Student: The target is a head-tail adaptor protein, or possibly one domain of it: MATLKQRFNSLAERLFERFESVAVTASFVEPGQLDPITGEEVAPGTDSDPISMQRPQLDQKAREAFGMATDEFLLIALVRTVPEEPVAHRTGVVVDGVRYELKAVGKDPAGATYRLRCAGGA

The starting minibinder is: QHFLFAFLFYDGDKDVDDVIDKAIRFVLKNHGLPGASPDDDNPSIFNLVLDVAEDAFAESMAKKDDQ

Computed backbone of the complex, before any changes:
């Protein structure tokens, strides 16, 4: 018997399928590790496999509610498609070859989608 | 919103694709998206539909502690 959370997750998954034509492809990036003595990279950073996400256009009210700067944007991803939980201020995201910082990571109340506040692309 | 409540509150025979189509049409009508069409794939529509669904889910959870 489907719960409210299960029904919301089904709707979210179908909604992503319906709008796949306008999805962006993004990868998460974890930082490398450095030798604390030599400063040399002892483990490379890693990238996730590409993940289909949505990059919504937010109106002024929504941007104000999130406290978003003009160069910030939101990515929405299905939790089921994300292999490891991203961590704000550590995990980066690459979209169209440009690396962004994650300023915040949130989930909807049903736990179906991540909400990723991205900034700092150059 | 009544159709999203019907889907989320009742274990009916509602097709989720039909629910999404109705939600898209609801959003276009009530939010007045310039130049938007129900047949256009538009990330603004995606976000608005998801927002409406989240609101319906939150309202359902506040009224009922069910599964």
């Amino acid at each position: 018997m489907a719960t409210l959370k299960q029904r919301f997750n089904s709707l979210a998954e179908r909604l992503f399928e319906r709008f796949e034509s306008v999805a962006v492809t993004a990868s998460f990036v974890e930082p490398g590790q450095l030798d604390p003595i030599t400063g040399e990279e002892v483990a490379p950073g890693t990238d996730s496999d590409p993940i289909s996400m949505q990059r919504p256009q937010l109106d002024q009210k929504a941007r104000e509610a999130f406290g978003m700067a003009t160069d910030e944007f939101l990515l929405i991803a299905l939790v089921r498609t994300v292999p490891e939980e991203p961590v704000a201020h550590r995990t980066g995201v690459v979209v169209d070859g440009v690396r962004y910082e994650l300023k915040a990571v949130g989930k909807d109340p049903a736990g179906a989608t991540y909400r990723l506040r991205c900034a700092g692309g150059a | 919103q009544h159709f999203l409540f019907a889907f989320l509150f009742y274990d009916g025979d509602k097709d989720v694709d039909d629910v999404i189509d109705k939600a898209i049409r609801f959003v276009l009508k009530n939010h007045g998206l310039p130049g938007a069409s129900p047949d256009d794939d538009n990330p603004s529509i995606f976000n608005l539909v998801l927002d409406v669904a989240e609101d319906a889910f939150a309202e359902s959870m506040a009224k009922k502690d069910d599964q």

Where do they meet?

Tutor: The binder's third helix lies along a hydrophobic target surface that includes Leu4, Phe8, Leu15 and Phe19. Its first two helices meet target Arg7, Leu11 and Arg14. All structures and outcomes here are computed, not measured.

Student: The first variant is G12D+D21R+A53M+E54I. Binder Gly12 and Asp21 make no steady contact. Ala53 and Glu54 touch target Phe8, and Glu54 pairs with target Arg115 but sits near Asp108. Does this mature affinity?

Tutor: Yes, predicted affinity rises, and this becomes the parent, the design to build on. Met53 extends to target Leu11 and Ala12. Ile54 gives up the salt bridge but escapes the like charge and adds target Pro109. Better hydrophobic packing probably helps, though no replacement is isolated.

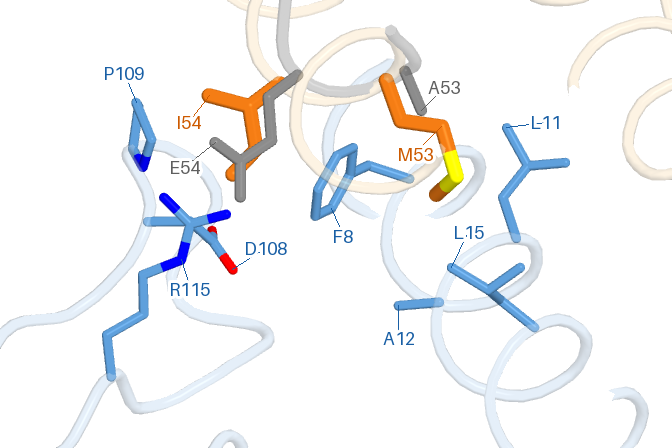
E54I and A53M near target Phe8, Leu11 and Asp108, with old side chains gray, new ones orange and target residues blue. Throughout, dashed lines are the polar contacts of just the one model drawn; only those that persist from model to model count as bonds in the text.

Student: Binder Asp13 grazes target Arg14, Ile45 touches Phe19, and Asn47 touches Pro56. If the parent acquires D13G+I45Y+N47A, which way does binding move?

Tutor: Probably nowhere; the prediction stays flat, so the parent stays. Tyr45 and Ala47 keep the same partners, and Gly13 has none, suggesting some tolerance at these positions.

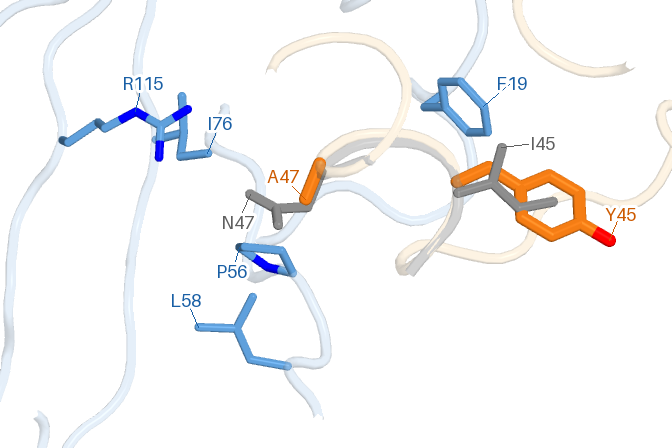
N47A and I45Y with target Phe19 and Pro56.

Student: Binder Asp40 has a backbone hydrogen bond to target Arg18, Leu50 touches Ile76, and Phe57 lies against Leu4, Lys5, Phe8, Pro109 and Ala110. Is D40H+L50T+F57L a stronger binder or a weaker one?

Tutor: A much weaker one, as modelled. His40 and Thr50 only brush the target, and Leu57 misses target Leu4 and Lys5. Binder Ser60 and Met61 also leave Leu4. Smaller side chains at 50 and 57 may underfill the interface.

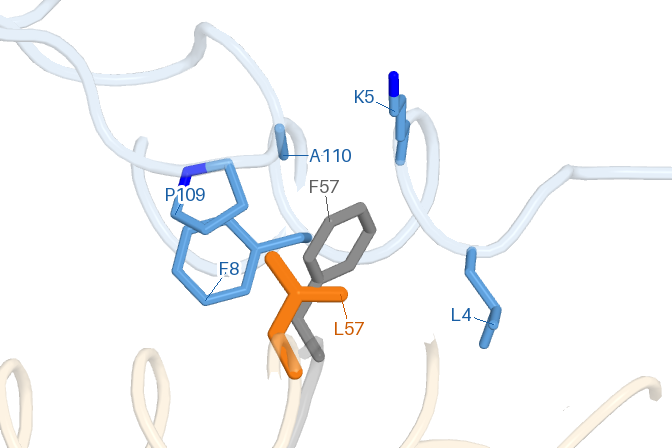
F57L among target Leu4, Lys5, Phe8, Pro109 and Ala110.

Student: Binder Pro43 rests on target Val22 and Pro56. What would you expect P43R to do to binding?

Tutor: Probably strengthen it, and this is the new parent. Arg43 keeps both partners and adds packing and a backbone-to-backbone hydrogen bond with target Gln57. The predicted gain comes despite nearby target Arg55 and lost bonds to Arg18. Removing proline, with its rigid ring and missing amide hydrogen, may let this stretch settle better.

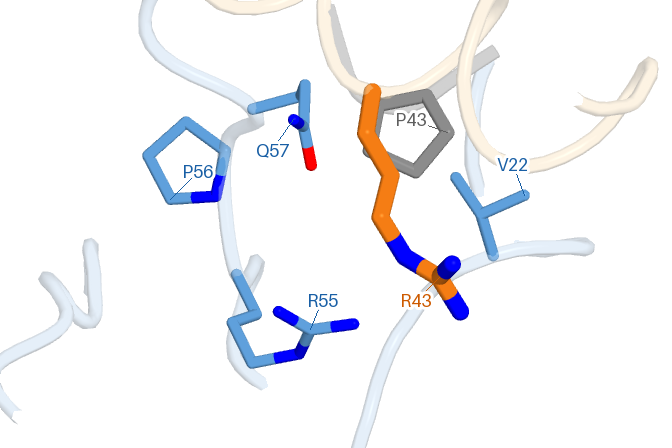
P43R beside target Val22, Arg55, Pro56 and Gln57.

Student: Binder Asp11 and Pro38 have no steady partners, while Ser44 touches target Gln57. Would D11G+P38E+S44R bind weaker than the parent, or stronger?

Tutor: Stronger, the predictions say, so these carry forward. Arg44 keeps Gln57 and forms a salt bridge with target Asp59. Gly11 grazes target Arg7, against which binder Phe7 and Leu8 now pack, while Glu38 stays free. Either region could supply the gain.

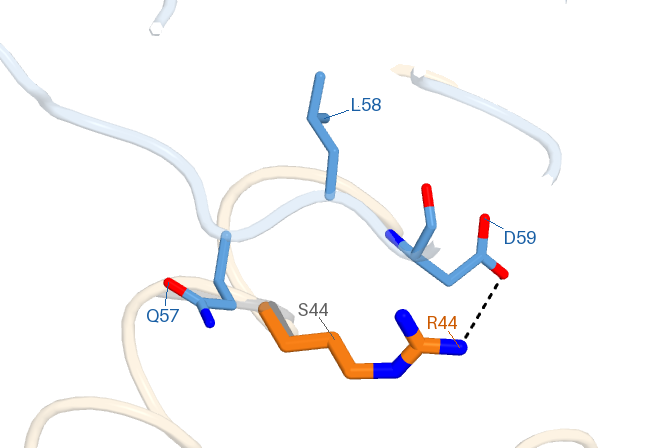
S44R beside target Gln57, Leu58 and Asp59.

Student: Next is R43N+N47Y+I54L+F57M. Binder Arg43 and Asn47 meet the target loop around Pro56, Ile54 touches Phe8, Asp108 and Pro109, and Phe57 spans Leu4 to Pro109. Is it an upgrade?

Tutor: No, more of a predicted sidegrade, and it is not kept. Asn43 hydrogen-bonds to the backbone of target Arg55, and Tyr47 reaches Phe66. Leu54 and Met57 both lose target Pro109, but Met57 holds Leu4 and Lys5. Gains and losses may cancel.

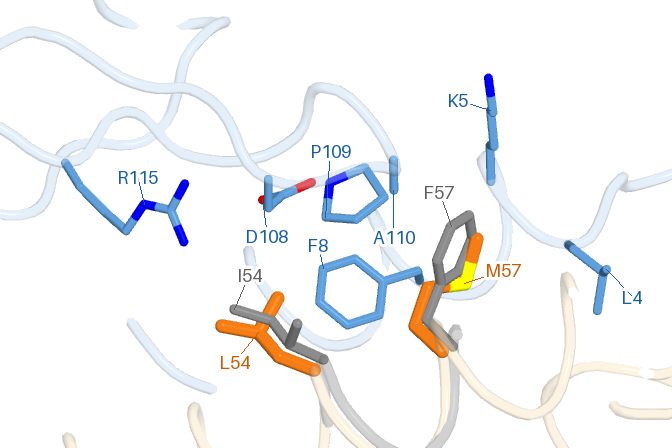
F57M and I54L near target Leu4, Phe8 and Pro109.

Student: Binder Val16 touches target Ser10, Leu11 and Arg14, Asp17 pairs with Arg14, Ile54 sits by Phe8 and Pro109, and Ser60 touches Leu4. Does V16L+D17S+I54L+S60T mature affinity?

Tutor: No, computed affinity stays flat and the parent stands. Leu16 and Thr60 keep their partners, Leu54 again loses Pro109, and Ser17 hydrogen-bonds to target Arg14. Binder Arg44 also loses its salt bridge, so neither charge pair looks essential.

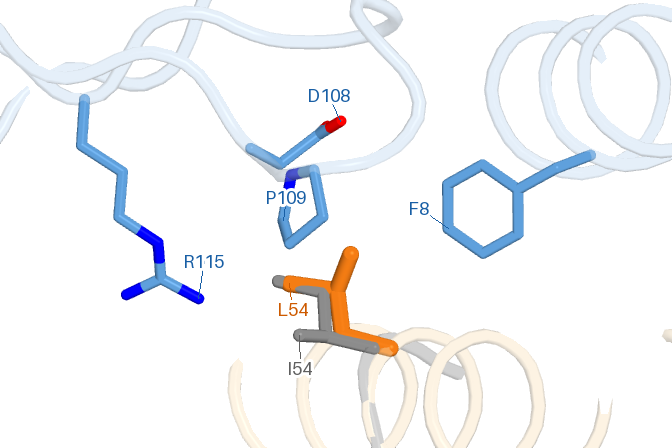
I54L near target Phe8, Asp108 and Pro109.

Student: Binder Leu8 packs against target Arg7, Phe8 and Leu11. Asp17 pairs with Arg14, Asp39 touches Val22, and Leu50 brushes Phe8, Leu15 and Ile76. Where would L8M+D17E+D39N+L50V take binding?

Tutor: Sharply downward, in the prediction. Met8 packs only on target Phe8, Glu17 switches to Arg18, and Asn39 keeps Val22. Val50 makes only glancing contact. Shortening Leu50 again accompanies a large loss, perhaps because beta-branched residues suit helices poorly, but the other replacements could contribute.

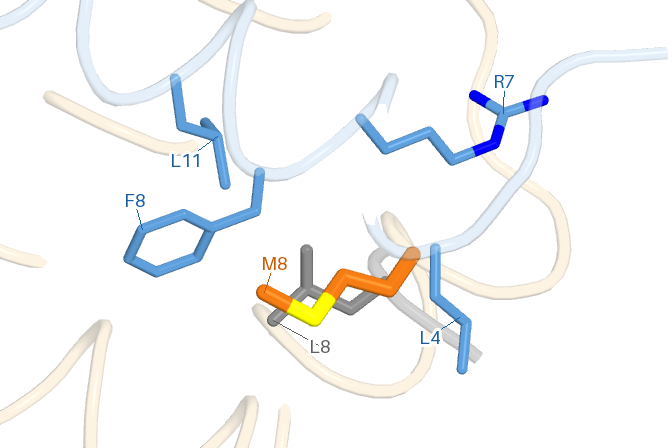
L8M with target Arg7, Phe8 and Leu11.

Student: Binder Gly11 grazes target Arg7, Phe46 nestles among Leu15, Phe16, Phe19, Gln54 and Ile76, and Phe57 spans Leu4 to Pro109. Which describes G11Q+F46M+F57M, stronger or weaker?

Tutor: Far weaker, as computed. Met46 loses target Ile76 and Met57 loses Pro109. Gln11 still grazes target Arg7, but binder Phe7 and Leu8 loosen from it. Met57 appeared in a neutral variant, so suspicion falls more on the other two replacements.

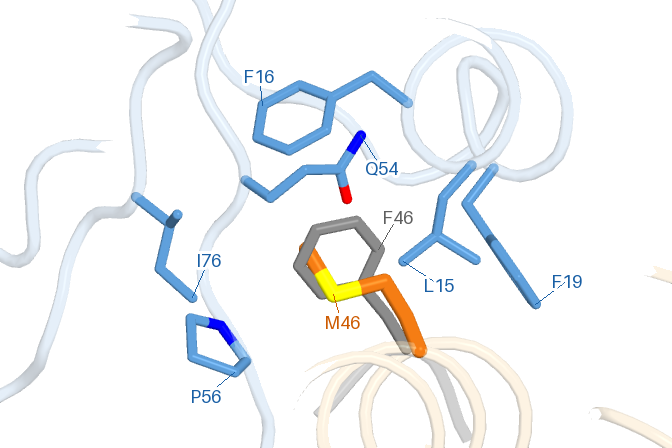
F46M among target Leu15, Phe16, Phe19 and Ile76.

Student: Binder Leu8, Val16, Ile20 and Met53 all touch target Leu11, with Ile20 also reaching Arg14, Leu15 and Arg18. What would L8W+V16M+I20M+M53F do?

Tutor: It is predicted to weaken binding greatly. Trp8 adds target Leu4, Met16 keeps its partners, Met20 loses Leu11 and Arg18, and Phe53 trades Ala12 for Leu15. The contacts don't explain so large a drop, though the added bulk may crowd this region.

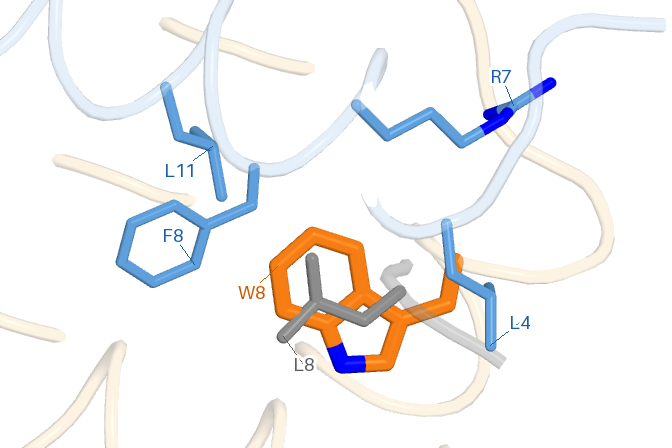
L8W with target Leu4, Arg7, Phe8 and Leu11.

Student: Now F9Y+V16M+D51Y+F57Q. Binder Phe9 brushes target Leu4 and Arg7, Val16 lies by Leu11, Asp51 is free, and Phe57 spans Leu4 to Pro109. Weaker or stronger?

Tutor: Weaker, most likely, by the predictions. Tyr9 packs on target Leu4, Met16 keeps its partners, and Tyr51 stays free. Gln57 hydrogen-bonds to target Asp108 and the Ala110 backbone but, like Leu57, misses Leu4 and Lys5. Polar bonds may not repay that lost packing.

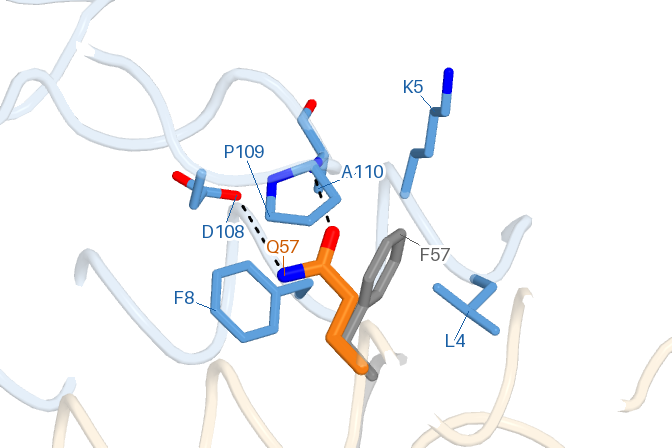
F57Q near target Leu4, Lys5, Asp108 and Ala110.

Student: Binder Asp40 now just skims target Gln57. Is D40S an upgrade?

Tutor: No, the modelled result is a sidegrade, and Asp40 stays. Ser40 skims the same residue, so the charge at this peripheral position seems to matter little.

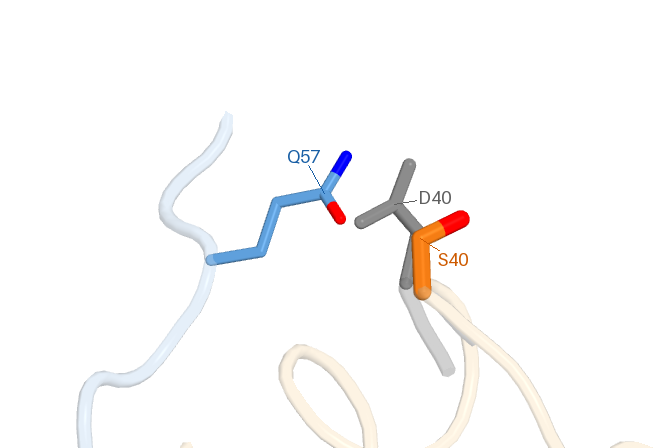
D40S beside target Gln57.

Student: Besides Asp40 at the edge, binder Phe46 sits between target Leu15, Phe19 and Ile76, and Asn47 touches Pro56 and Leu58. Would D40E+F46A+N47D count as affinity maturation?

Tutor: No, it severely erodes predicted affinity. None of the new residues holds a steady contact, and the binder shifts position. Removing the Phe46 ring plausibly costs it an anchor, though the added acid at 47 may also hurt.

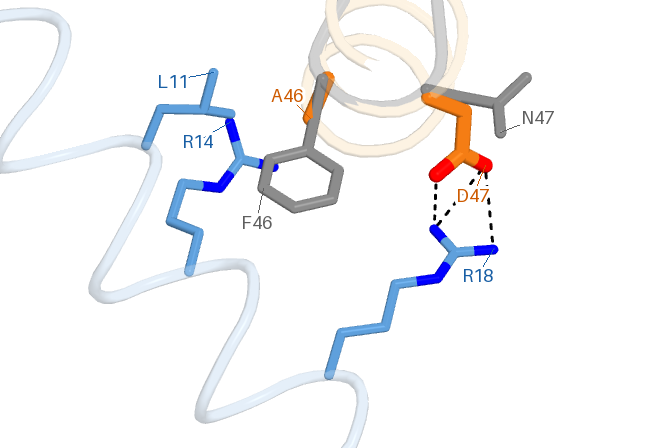
F46A and N47D, with the old binder laid onto the new pose, and target Leu11, Arg14 and Arg18.

Student: Binder Asp17 pairs with target Arg14, Arg43 bonds to Gln57, and Val49 and Leu50 border Leu15. With D17F+R43K+V49R+L50Q, which way does binding go?

Tutor: Far downward, most likely. The prediction cannot place this binder reliably, so its new contacts are unknown. Putting charged and polar groups beside hydrophobic target Leu15 is one plausible cause.

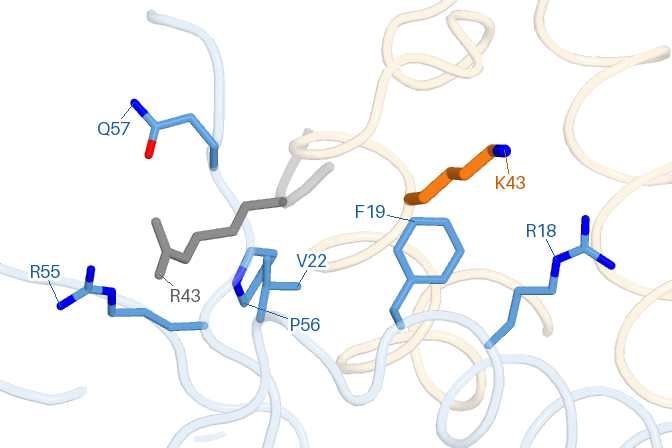
R43K near target Val22, Arg55 and Gln57, with the variant laid onto the parent's pose.

Student: Binder Arg43 touches target Val22, Pro56 and Gln57, Phe57 spans Leu4 to Pro109, and Ser60 touches Leu4. Is R43Q+F57Y+S60A stronger or weaker?

Tutor: Neither; it is predicted to bind equivalently, and the parent remains. All three keep their packing partners, though Gln43 lacks the backbone bond. Tyrosine apparently serves as the ring at 57. With Asn43 and Gln43 both in neutral variants, arginine itself seems optional.

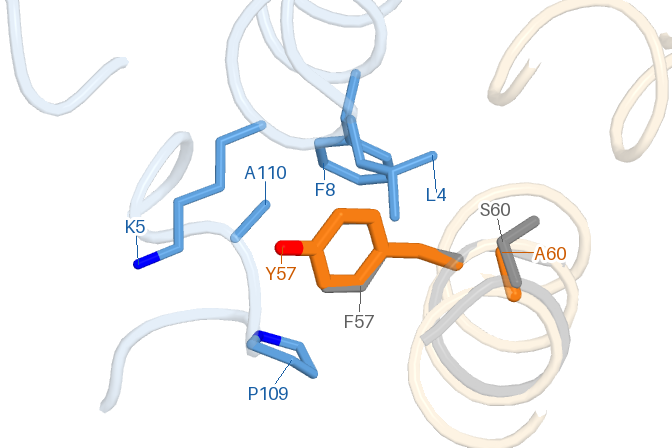
F57Y and S60A near target Leu4, Lys5, Phe8 and Pro109.

Student: Binder Phe7 contacts target Arg7 and Leu11, Arg43 bonds to Gln57, Phe46 sits by Leu15 and Phe19, and Val52 has no steady partner. What do you expect from F7Y+R43Q+F46P+V52A?

Tutor: Much weaker predicted binding, with no trustworthy placement from which to read contacts. Pro46 is the chief suspect, since it removes the ring and could disrupt the helix.

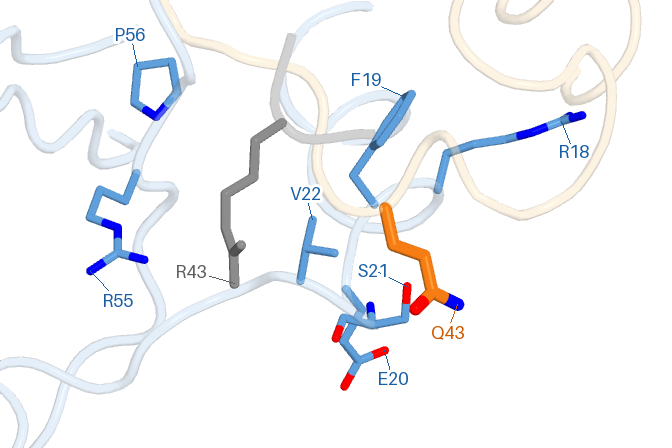
R43Q near target Val22, Arg55 and Pro56, with the variant laid onto the parent's pose.

Student: Binder Phe46 touches target Leu15, Phe16, Phe19, Gln54 and Ile76. Would F46Q alone bind weaker or stronger?

Tutor: Far weaker, the predictions indicate. Gln46 loses target Phe16 and Ile76, and the backbone bond from binder Arg43 disappears. This single replacement shows that position 46 matters. Together with the Met, Ala and Pro variants, it suggests the pocket needs a large nonpolar ring.

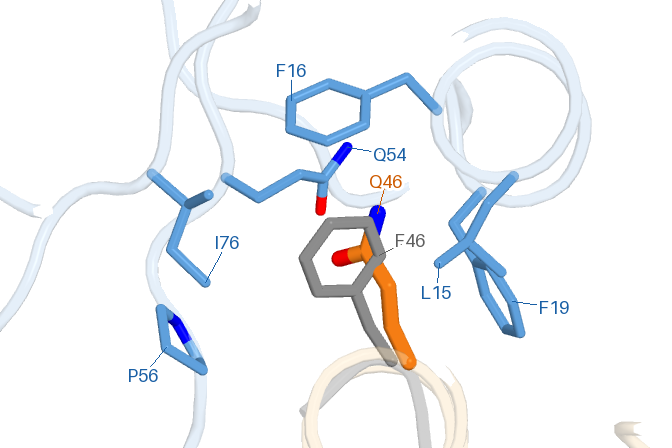
F46Q among target Leu15, Phe16, Phe19, Gln54 and Ile76.

Student: Which design is best overall?

Tutor: The parent carrying D11G+G12D+D21R+P38E+P43R+S44R+A53M+E54I. It has a confidently modelled interface and is predicted to bind far better than the start: QHFLFAFLFYGDDKDVDDVIRKAIRFVLKNHGLPGASEDDDNRRIFNLVLDVMIDAFAESMAKKDDQ

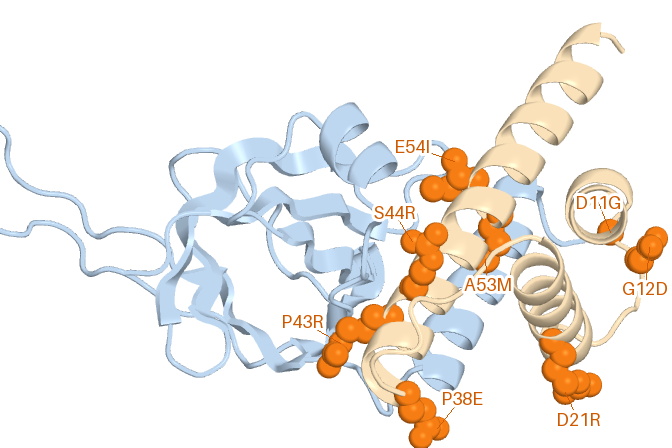
The final complex, with the target pale blue, the binder pale orange and side chains that differ from the start as orange spheres.

Student: So what does this target want from a binder?

Tutor: The predictions favor a hydrophobic face on the third helix, anchored by Phe46 among target Leu15, Phe16, Phe19 and Ile76. Position 57 needs to reach target Leu4 and Lys5, as Phe, Tyr and Met do. Met53 and Ile54 suit the patch around target Phe8, while binder Phe7, Leu8, Val16 and Ile20 cover Leu11.

Along the target's loop, the predictions favor replacing Pro43, with arginine the best-supported choice. Arg44 complements target Asp59, though that salt bridge seems dispensable, and position 40 looks permissive.

They argue most clearly against replacing Phe46. From combined variants only, they also discourage shortening Leu50, putting polar groups at 49, 50 or 57, and enlarging several residues around target Leu11 at once.